# An antibody Fv against the toxin RelE

The target is the addiction module toxin RelE from Bdellovibrionales.

Target sequence: MNHVVWNQKVLKELRSFPEEVKDQLGFLIYRLQLGENVGMPQSRSMSSLGMGCHELRVKDKSGIFRVFYYLKIKDKVLIFHAFQKKTEKTSAKDLEQGKKNLKEMLNEKV

Starting Fv, numbered sequentially along each chain: VH: EVQLVESGGGLVQPGGSLRLSCAASGFTFNKREVHWVRQAPGKGLEWVGWINTKDDDTDYADSVKGRFTISADTSKNTAYLQMNSLRAEDTAVYYCARVEKNRLYWGQGTLVTVSS VL: DIQMTQSPSSLSASVGDRVTITCRASQDIELNLAWYQQKPGKAPKLLIYSILSGFSGVPSRFSGSGSGTDFTLTISSLQPEDFATYYCQQMYQSPPTFGQGTKVEIK

Predicted complex (target, then binder):
């Protein structure tokens, strides 16, 4: 079973998501906590963020939502960025913010 | 239809042994964790242990560690709880639980009574 | 082991009441908590993971809040089918311990 570590900015962003999106994300994160690997279509690897980075993939009538998470630490899942996707490609802003958040979490005593 | 069924409960004397089964049906077999949770009559829930059926990795609550063993037979889509050196405080309804698709599934439970 | 303490152990309420149930962890568990509902003679049902809203099939009147050591389950307007026992469970570390439960009864 994994220890899920939350970036504080992610928590604030998740609270703003539509209820149906939060329901889907909640169950996906619950599965990750139980040590389950989540694959396509609900999760994919994100090589653009670096090794061990993945994204949770959720949509509803209001849009497309993404949550970045990291699996390279034994028995931990780091949830380091969340956003509503505005275009087909993930924006440079979200990739940069994700990298910054992950670096901060890894520099903390995790 | 997805279903979990516990079986093997009954009356047993202190110091005795009993083997519970948790049979899964209606699942596409994906190797996943199976959890055992018990509830003494009129009391709350207590986590007993789990097995990852992919690699047979296990963990147990301190109250049962060394006395209970969880195993699985993936060819029969069944998990087992072997209970040894049973004590009166092990009297409970035993549930198995498993995540499948978008739900956490529980069986209906099987009663184990440990009494002289 | 992380001890989970629920409050109150039981409460009486009327249909339409707002009900709050608290769960306190013996150490910081961040957001690693789940809430379950159990009706007599039935297996438990997962309601909420942490502060994220309920899963598919869980009414919107159920909500979770809190972080760290103090967590709250809220039922905004109690319905007849909500009379049950509610449990929290920490998912932070093994063993994933439950609270002792809160029984919600008809007043």
């Amino acid at each position: 079973m994994n220890h899920v570590v939350w970036n504080q900015k992610v928590l604030k962003e998740l609270r703003s998501f539509p209820e149906e999106v939060k329901d889907q994300l909640g169950f996906l994160i619950y599965r990750l906590q139980l040590g389950e690997n989540v694959g396509m279509p609900q999760s994919r690897s994100m090589s653009s963020l670096g090794m061990g980075c993945h994204e949770l993939r959720v949509k509803d009538k209001s849009g497309i939502f993404r949550v970045f998470y990291y699996l390279k630490i034994k028995d931990k899942v780091l949830i380091f960025h969340a956003f509503q996707k505005k275009t087909e490609k993930t924006s440079a802003k979200d990739l940069e913010q994700g990298k910054k958040n992950l670096k901060e979490m890894l520099n903390e005593k995790v | 239809e997805v279903q979990l069924v516990e079986s093997g409960g009954g009356l047993v004397q202190p110091g005795g042994s009993l083997r519970l089964s948790c049979a899964a049906s209606g699942f596409t077999f994906n190797k996943r964790e199976v959890h055992w949770v018990r509830q003494a009559p009129g009391k709350g829930l207590e986590w007993v242990g789990w097995i990852n059926t992919k690699d047979d990795d296990t963990d147990y609550a301190d109250s049962v560690k060394g006395r209970f063993t969880i195993s699985a037979d993936t060819s029969k889509n069944t998990a087992y709880l072997q209970m040894n050196s049973l004590r009166a405080e092990d009297t409970a309804v035993y549930y198995c639980a498993r995540v499948e698709k978008n739900r956490l599934y529980w069986g209906q439970g099987t009663l184990v009574t440990v009494s002289s | 082991d992380i001890q989970m303490t629920q409050s109150p152990s039981s409460l009486s309420a009327s249909v339409g009441d707002r009900v709050t149930i608290t769960c306190r962890a013996s150490q910081d568990i961040e957001l690693n908590l789940a809430w379950y509902q159990q009706k007599p003679g039935k297996a438990p049902k997962l309601l909420i993971y942490s502060i994220l809203s309920g899963f598919s099939g869980v009414p919107s009147r159920f909500s979770g809040s809190g972080s760290g050591t103090d967590f709250t389950l809220t039922i905004s307007s109690l319905q007849p089918e909500d009379f049950a026992t509610y449990y929290c469970q920490q998912m932070y570390q093994s063993p994933p311990t439950f609270g002792q439960g809160t029984k919600v009864e008809i007043k």

All structures and binding effects described here come from computation, and none is an experimental finding.

## Heavy CDR1 and light CDR2

The first mutant changes N to D at heavy position 30, where the asparagine has no lasting contact with the target. Scored against RelE, it shows no real change in predicted affinity, and the starting design remains the running best. The aspartate also makes no steady contact. Elsewhere, light E30 trades its hydrogen bond to target H3 for a salt bridge with target K109, which may compensate.

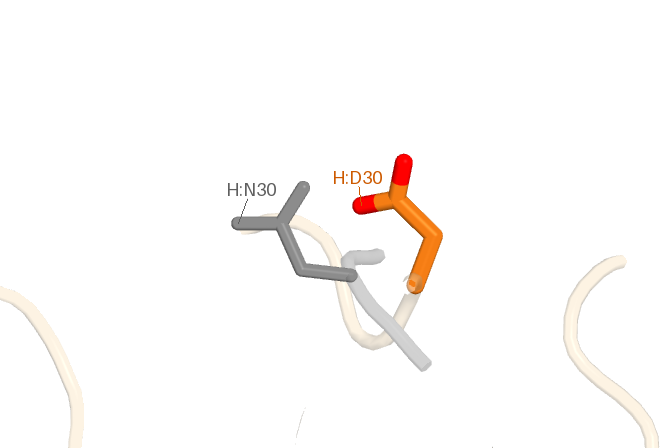
N to D at heavy position 30, with the old side chain gray, the new one orange, and no target residue (blue in other close-ups) near enough to draw. These views use one predicted model apiece and draw its polar contacts as dashes; the text follows the consensus of the predictions, so the two can differ.

Next comes L to I at light position 52, whose leucine rests against target L14, K22 and G26. It seems from the prediction that this mutant binds about as strongly as the running best, so leucine stays. Isoleucine keeps target L14 and reaches W6 but gives up K22 and G26, apparently an even exchange.

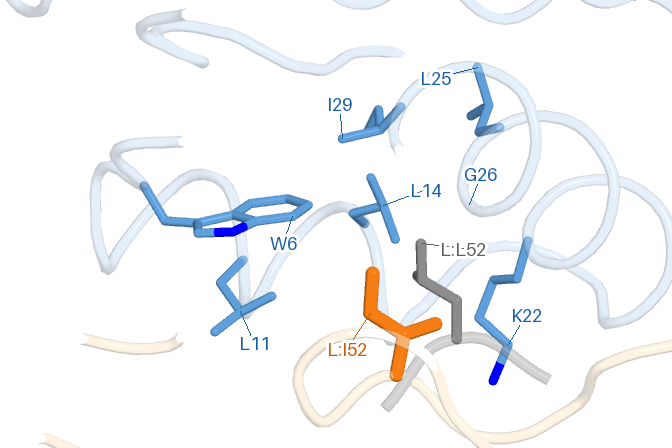
L to I at light position 52, with target W6, L14, K22 and G26.

Heavy R32 forms a salt bridge with target E36, while lying near the like charge of target R31. The edit assessed here is R to Y at position 32, and predicted binding is weaker than that of the running best. The model cannot place this mutant with confidence. Losing the salt bridge probably costs more than relieving the repulsion saves.

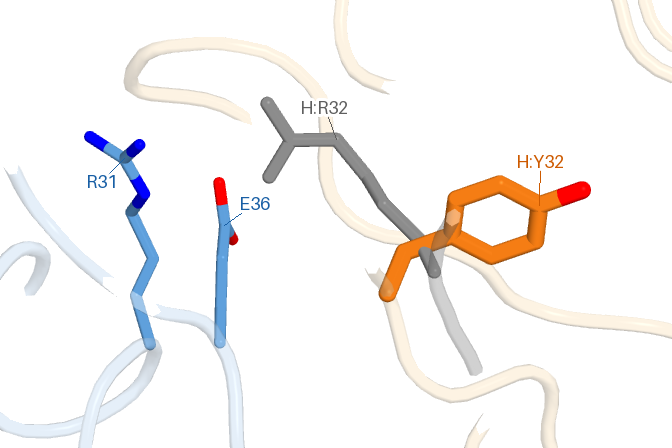
R to Y at heavy position 32, with target R31 and E36.

## Around target F27, Y30 and Q33

The next mutant pairs K to W at heavy position 101 with Y to M at light position 49. The lysine only grazes target F27 and R31, whereas the tyrosine lies against target I29, Y30 and Q33 and hydrogen-bonds to Q33. Owing to these edits, the modelled complex weakens greatly. No reliable structure emerges. Methionine lacks tyrosine's ring and hydroxyl, and tryptophan adds bulk, so either could be responsible.

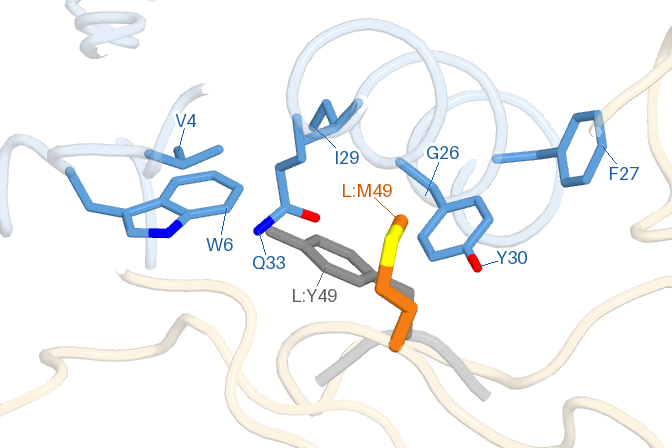
Y to M at light position 49, with target I29, Y30 and Q33.

Another mutant combines N to S at heavy position 102, L to F at heavy position 104 and A to K at light position 34. Heavy N102 contacts target F27, heavy L104 brushes F27 and Y30, and light A34 brushes Y30. In the prediction, the combination seems to hurt binding severely. Its geometry is uncertain. A long, charged lysine beside target Y30 is a plausible problem, but no edit is tested alone.

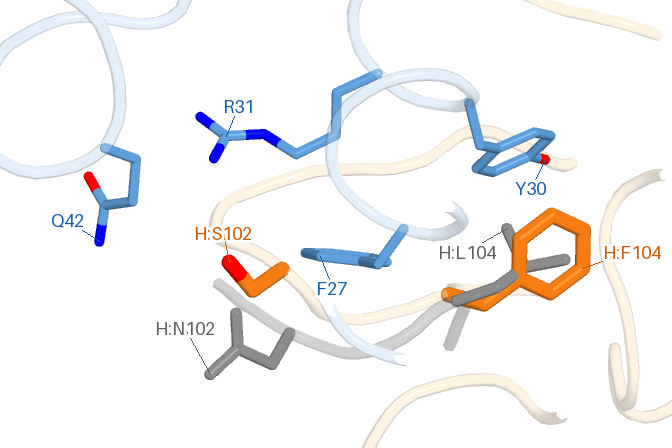
N to S at heavy position 102 and L to F at heavy position 104, with target F27, Y30 and R31.

Light N32, in CDR1, hydrogen-bonds to target Q33 and the backbone of target V4. The mutant with N to Y at position 32, scored against the target, shows a large loss in predicted affinity. It has no dependable binding geometry. A compact amide can both donate and accept hydrogen bonds at short range, and a bulky phenol probably cannot reproduce that arrangement.

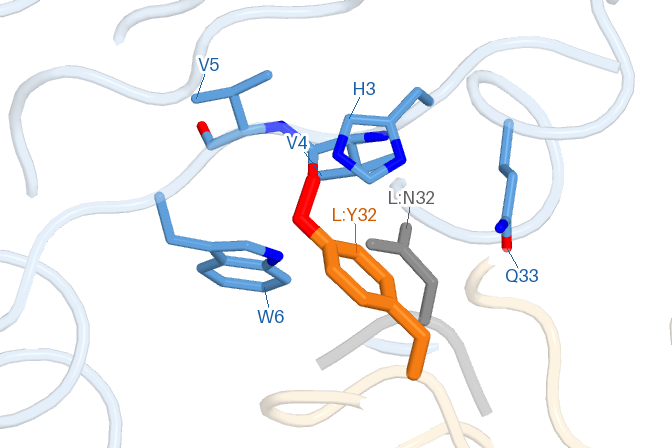
N to Y at light position 32, with target H3, V4 and Q33.

Y to Q at light position 49 revisits the framework tyrosine that covers target I29, Y30 and Q33. This mutant is predicted to bind less strongly than the running best. Its placement is unresolved. Glutamine can still form hydrogen bonds, so the ring's shape and broad surface likely matter, consistent with the earlier methionine mutant.

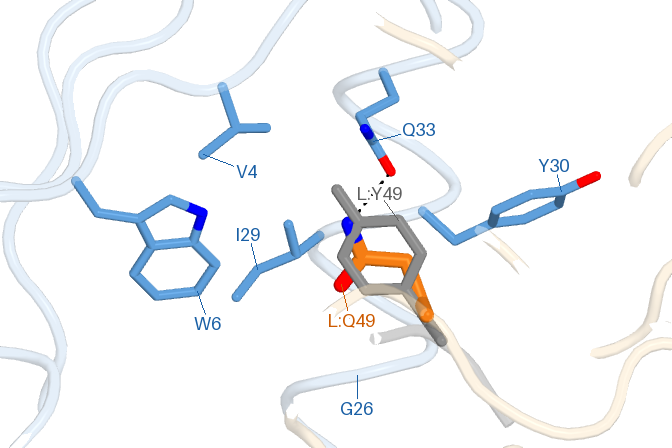
Y to Q at light position 49, with target I29, Y30 and Q33.

## The light chain loops

The following mutant carries I to V at light position 51, G to S at light position 54 and M to S at light position 91. Light I51 contacts target L11 and R15, and light G54 skims target D23. Light M91 sits against target Y30, Q33 and L34, with a backbone hydrogen bond to Q33. Here computed binding is far weaker than that of the running best. No trustworthy complex is obtained. Lost nonpolar surface may explain this, though the edits cannot be separated.

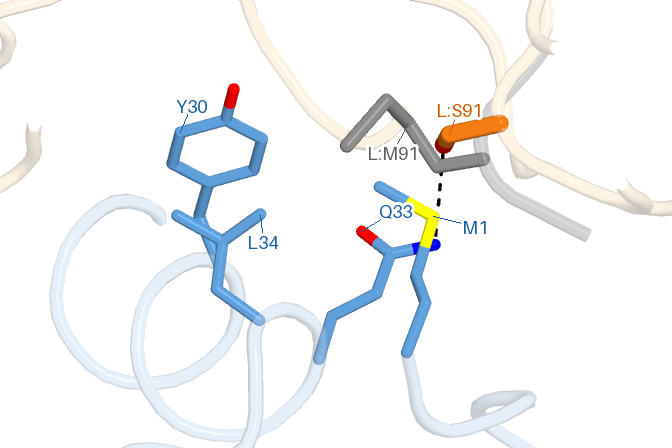
M to S at light position 91, with target Y30, Q33 and L34.

F to W at light position 55 comes together with Y to W at light position 92. The phenylalanine lies on target G26 and F27, and the tyrosine on target H3. With these edits, the predicted complex weakens. The new contacts cannot be read reliably, but one or both sites may lack room for an indole ring.

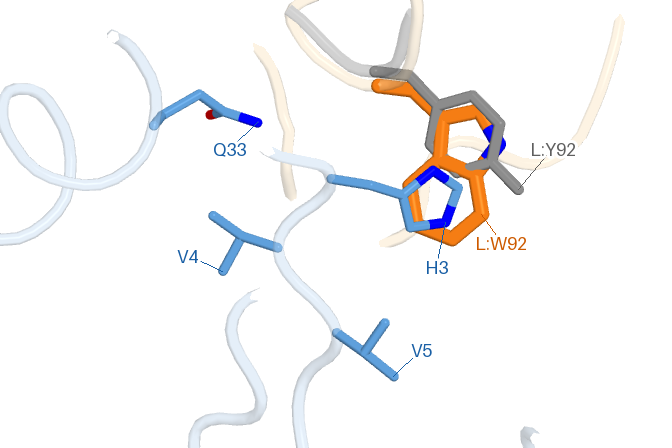
Y to W at light position 92, with target H3, V4 and V5.

L to F at light position 52 again replaces the leucine beside target L14, K22 and G26. The edit seems to help predicted binding greatly, and this mutant becomes the running best. Phenylalanine keeps target K22 and G26 and adds W6, L25 and I29, while light I51 picks up target L14. Isoleucine also reached W6 without benefit, so the advantage probably comes from a flat ring spanning the whole hydrophobic patch.

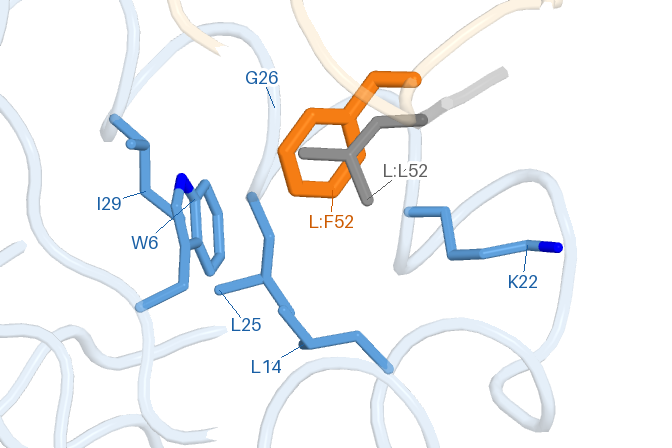
L to F at light position 52, with target W6, K22, L25, G26 and I29.

## Heavy CDR3

On this new background comes R to T at heavy position 103, where arginine makes only glancing contact with target F27. Scored against RelE, the mutant shows essentially unchanged predicted affinity and is not carried forward. Threonine is just as peripheral, suggesting that neither length nor charge matters much here.

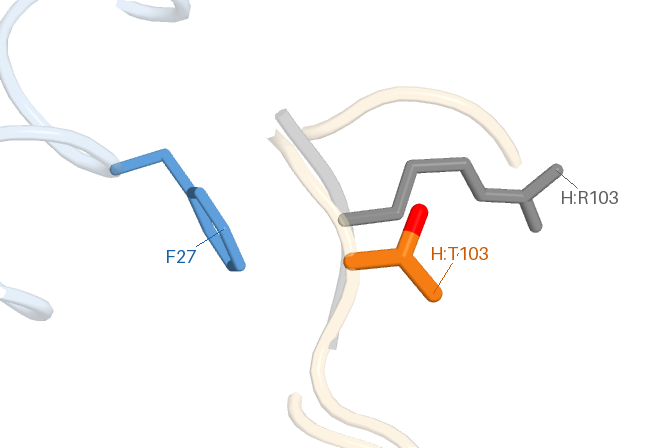
R to T at heavy position 103, with target F27.

The next mutant joins V to A at heavy position 99 with N to Y at heavy position 102. In the running best, the valine contacts target F27, R31, L34 and E36, and the asparagine only F27. It seems from the model that this mutant binds far more strongly, and both edits are kept.

Alanine retains target F27 and R31, while tyrosine spreads over target Q24, F27 and L28. Heavy L104 and light L46 also close in on F27, although heavy E33 loses target L34 and light I51 loses target L14. The ring may cover more of the helix while the smaller alanine lets the loop settle, but neither edit can be credited alone.

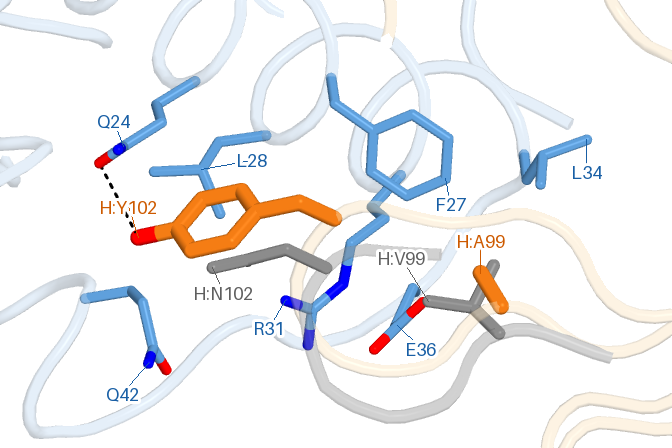
V to A at heavy position 99 and N to Y at heavy position 102, with target Q24, F27, L28 and R31.

## The rim of the interface

Light I51 leans on target L11 and R15. The mutant assessed here has I to G at position 51, and its predicted binding is weaker than that of the running best. Glycine hardly reaches R15, and neighboring light F52 exchanges target I29 for L14. The isoleucine probably supplies packing of its own and helps position that ring.

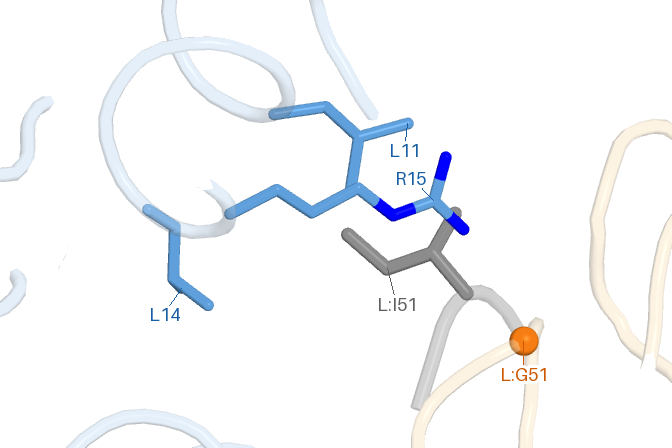
I to G at light position 51, with target L11, L14 and R15.

W to F at heavy position 50 alters a CDR2 ring that rests on target G35. After this edit, the modelled complex holds about as well as before, and tryptophan stays. Phenylalanine leaves G35 and only brushes target M1, so the G35 contact appears to contribute little.

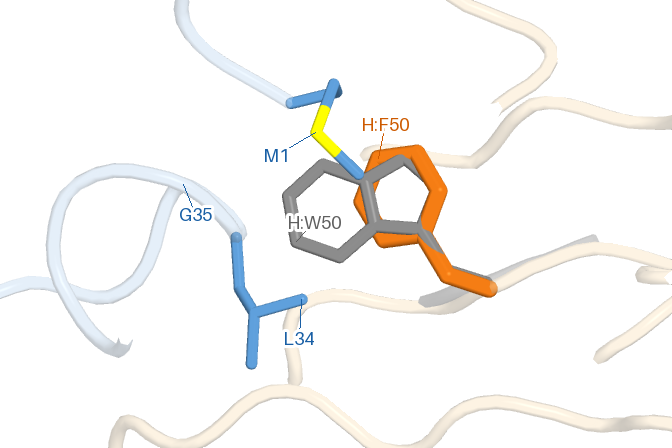
W to F at heavy position 50, with target M1, L34 and G35.

E to S at light position 30 replaces a glutamate that hydrogen-bonds to target H3. In the model, this edit seems to hurt binding. Serine finds no steady partner, and light F52 gains target L14 without offsetting the loss. Serine is probably too short to reach the histidine, and it lacks the charge to pair with a lysine instead.

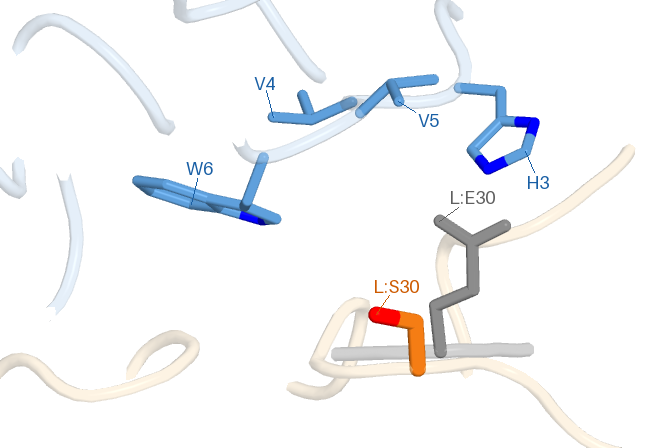
E to S at light position 30, with target H3, V4 and V5.

Another mutant combines E to A at heavy position 33, R to S at heavy position 103 and Y to G at light position 92. Heavy E33 hydrogen-bonds to the backbone of target N37 but presses against the like-charged target E36. Heavy R103 grazes target F27, and light Y92 lies on target H3. Scored against the target, the mutant shows a gain in predicted affinity and becomes the running best.

Alanine touches target E36 without repulsion, serine stays peripheral, and glycine's backbone hydrogen-bonds to target H3. Heavy H35 gains target M1, heavy N52 hydrogen-bonds to target N37, and light N32 settles against target V4. Charge relief and a closer backbone approach are both plausible causes, and neither is isolated.

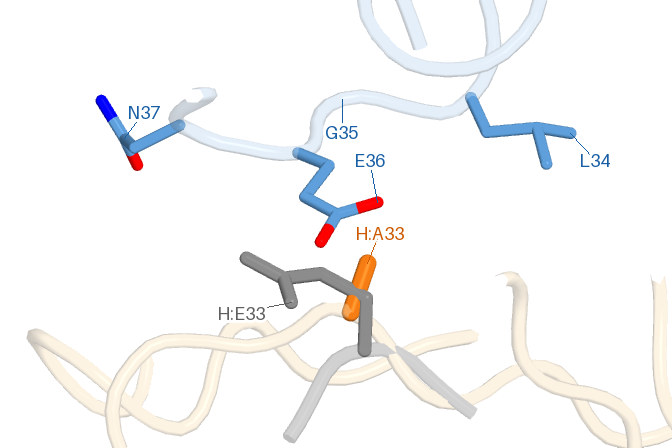
E to A at heavy position 33, with target G35, E36 and N37.

S to T at heavy position 103 adds a methyl group to the serine skimming target F27. This mutant is expected to bind about as strongly as the running best, so serine remains. Threonine's contact is equally faint, again suggesting a tolerant position.

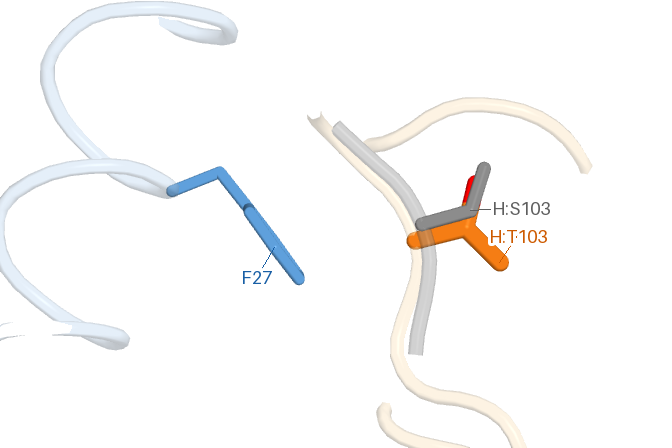
S to T at heavy position 103, with target F27.

## What RelE wants from a binder

The best design overall carries heavy A33, A99, Y102 and S103 with light F52 and G92. Its interface is modelled with confidence, and its predicted binding is far stronger than that of the starting design.

Final sequence: VH: EVQLVESGGGLVQPGGSLRLSCAASGFTFNKRAVHWVRQAPGKGLEWVGWINTKDDDTDYADSVKGRFTISADTSKNTAYLQMNSLRAEDTAVYYCARAEKYSLYWGQGTLVTVSS VL: DIQMTQSPSSLSASVGDRVTITCRASQDIELNLAWYQQKPGKAPKLLIYSIFSGFSGVPSRFSGSGSGTDFTLTISSLQPEDFATYYCQQMGQSPPTFGQGTKVEIK

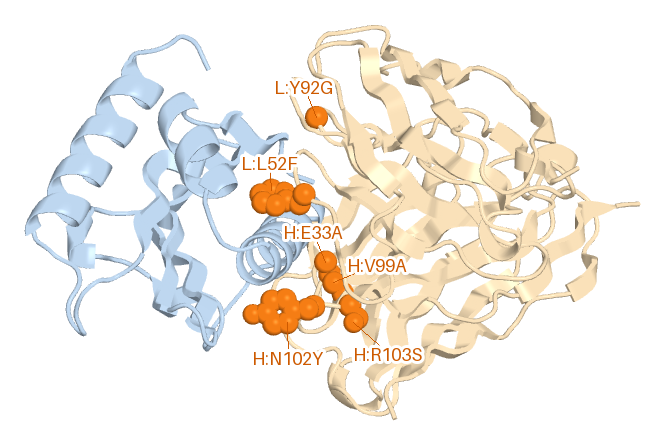
The final complex, with the target pale blue, the binder pale orange and the side chains that differ from the start as orange spheres.

The predictions favor aromatic cover for the target helix running from K22 to L34. Light F52 bridges that helix and target W6, light Y49 covers target I29, Y30 and Q33, and heavy Y102, tested with a small A99, covers target Q24, F27 and L28. Light I51 adds useful hydrophobic bulk. Light F55 and M91 also lie on the helix, though neither is tested alone.

Around this core, the predictions favor matched polar groups: light N32 for target V4 and Q33, light E30 for target H3, and heavy R32 for target E36. Small residues at heavy 33 and light 92 are favored as part of a combined edit. Heavy positions 30, 50 and 103 tolerate the edits tried.

The predictions argue against tyrosine at position 32 of either chain, losing the ring at light 49, and stripping back light 30 or 51. More tentatively, they disfavor an acid facing target E36 and tryptophans together at light 55 and 92.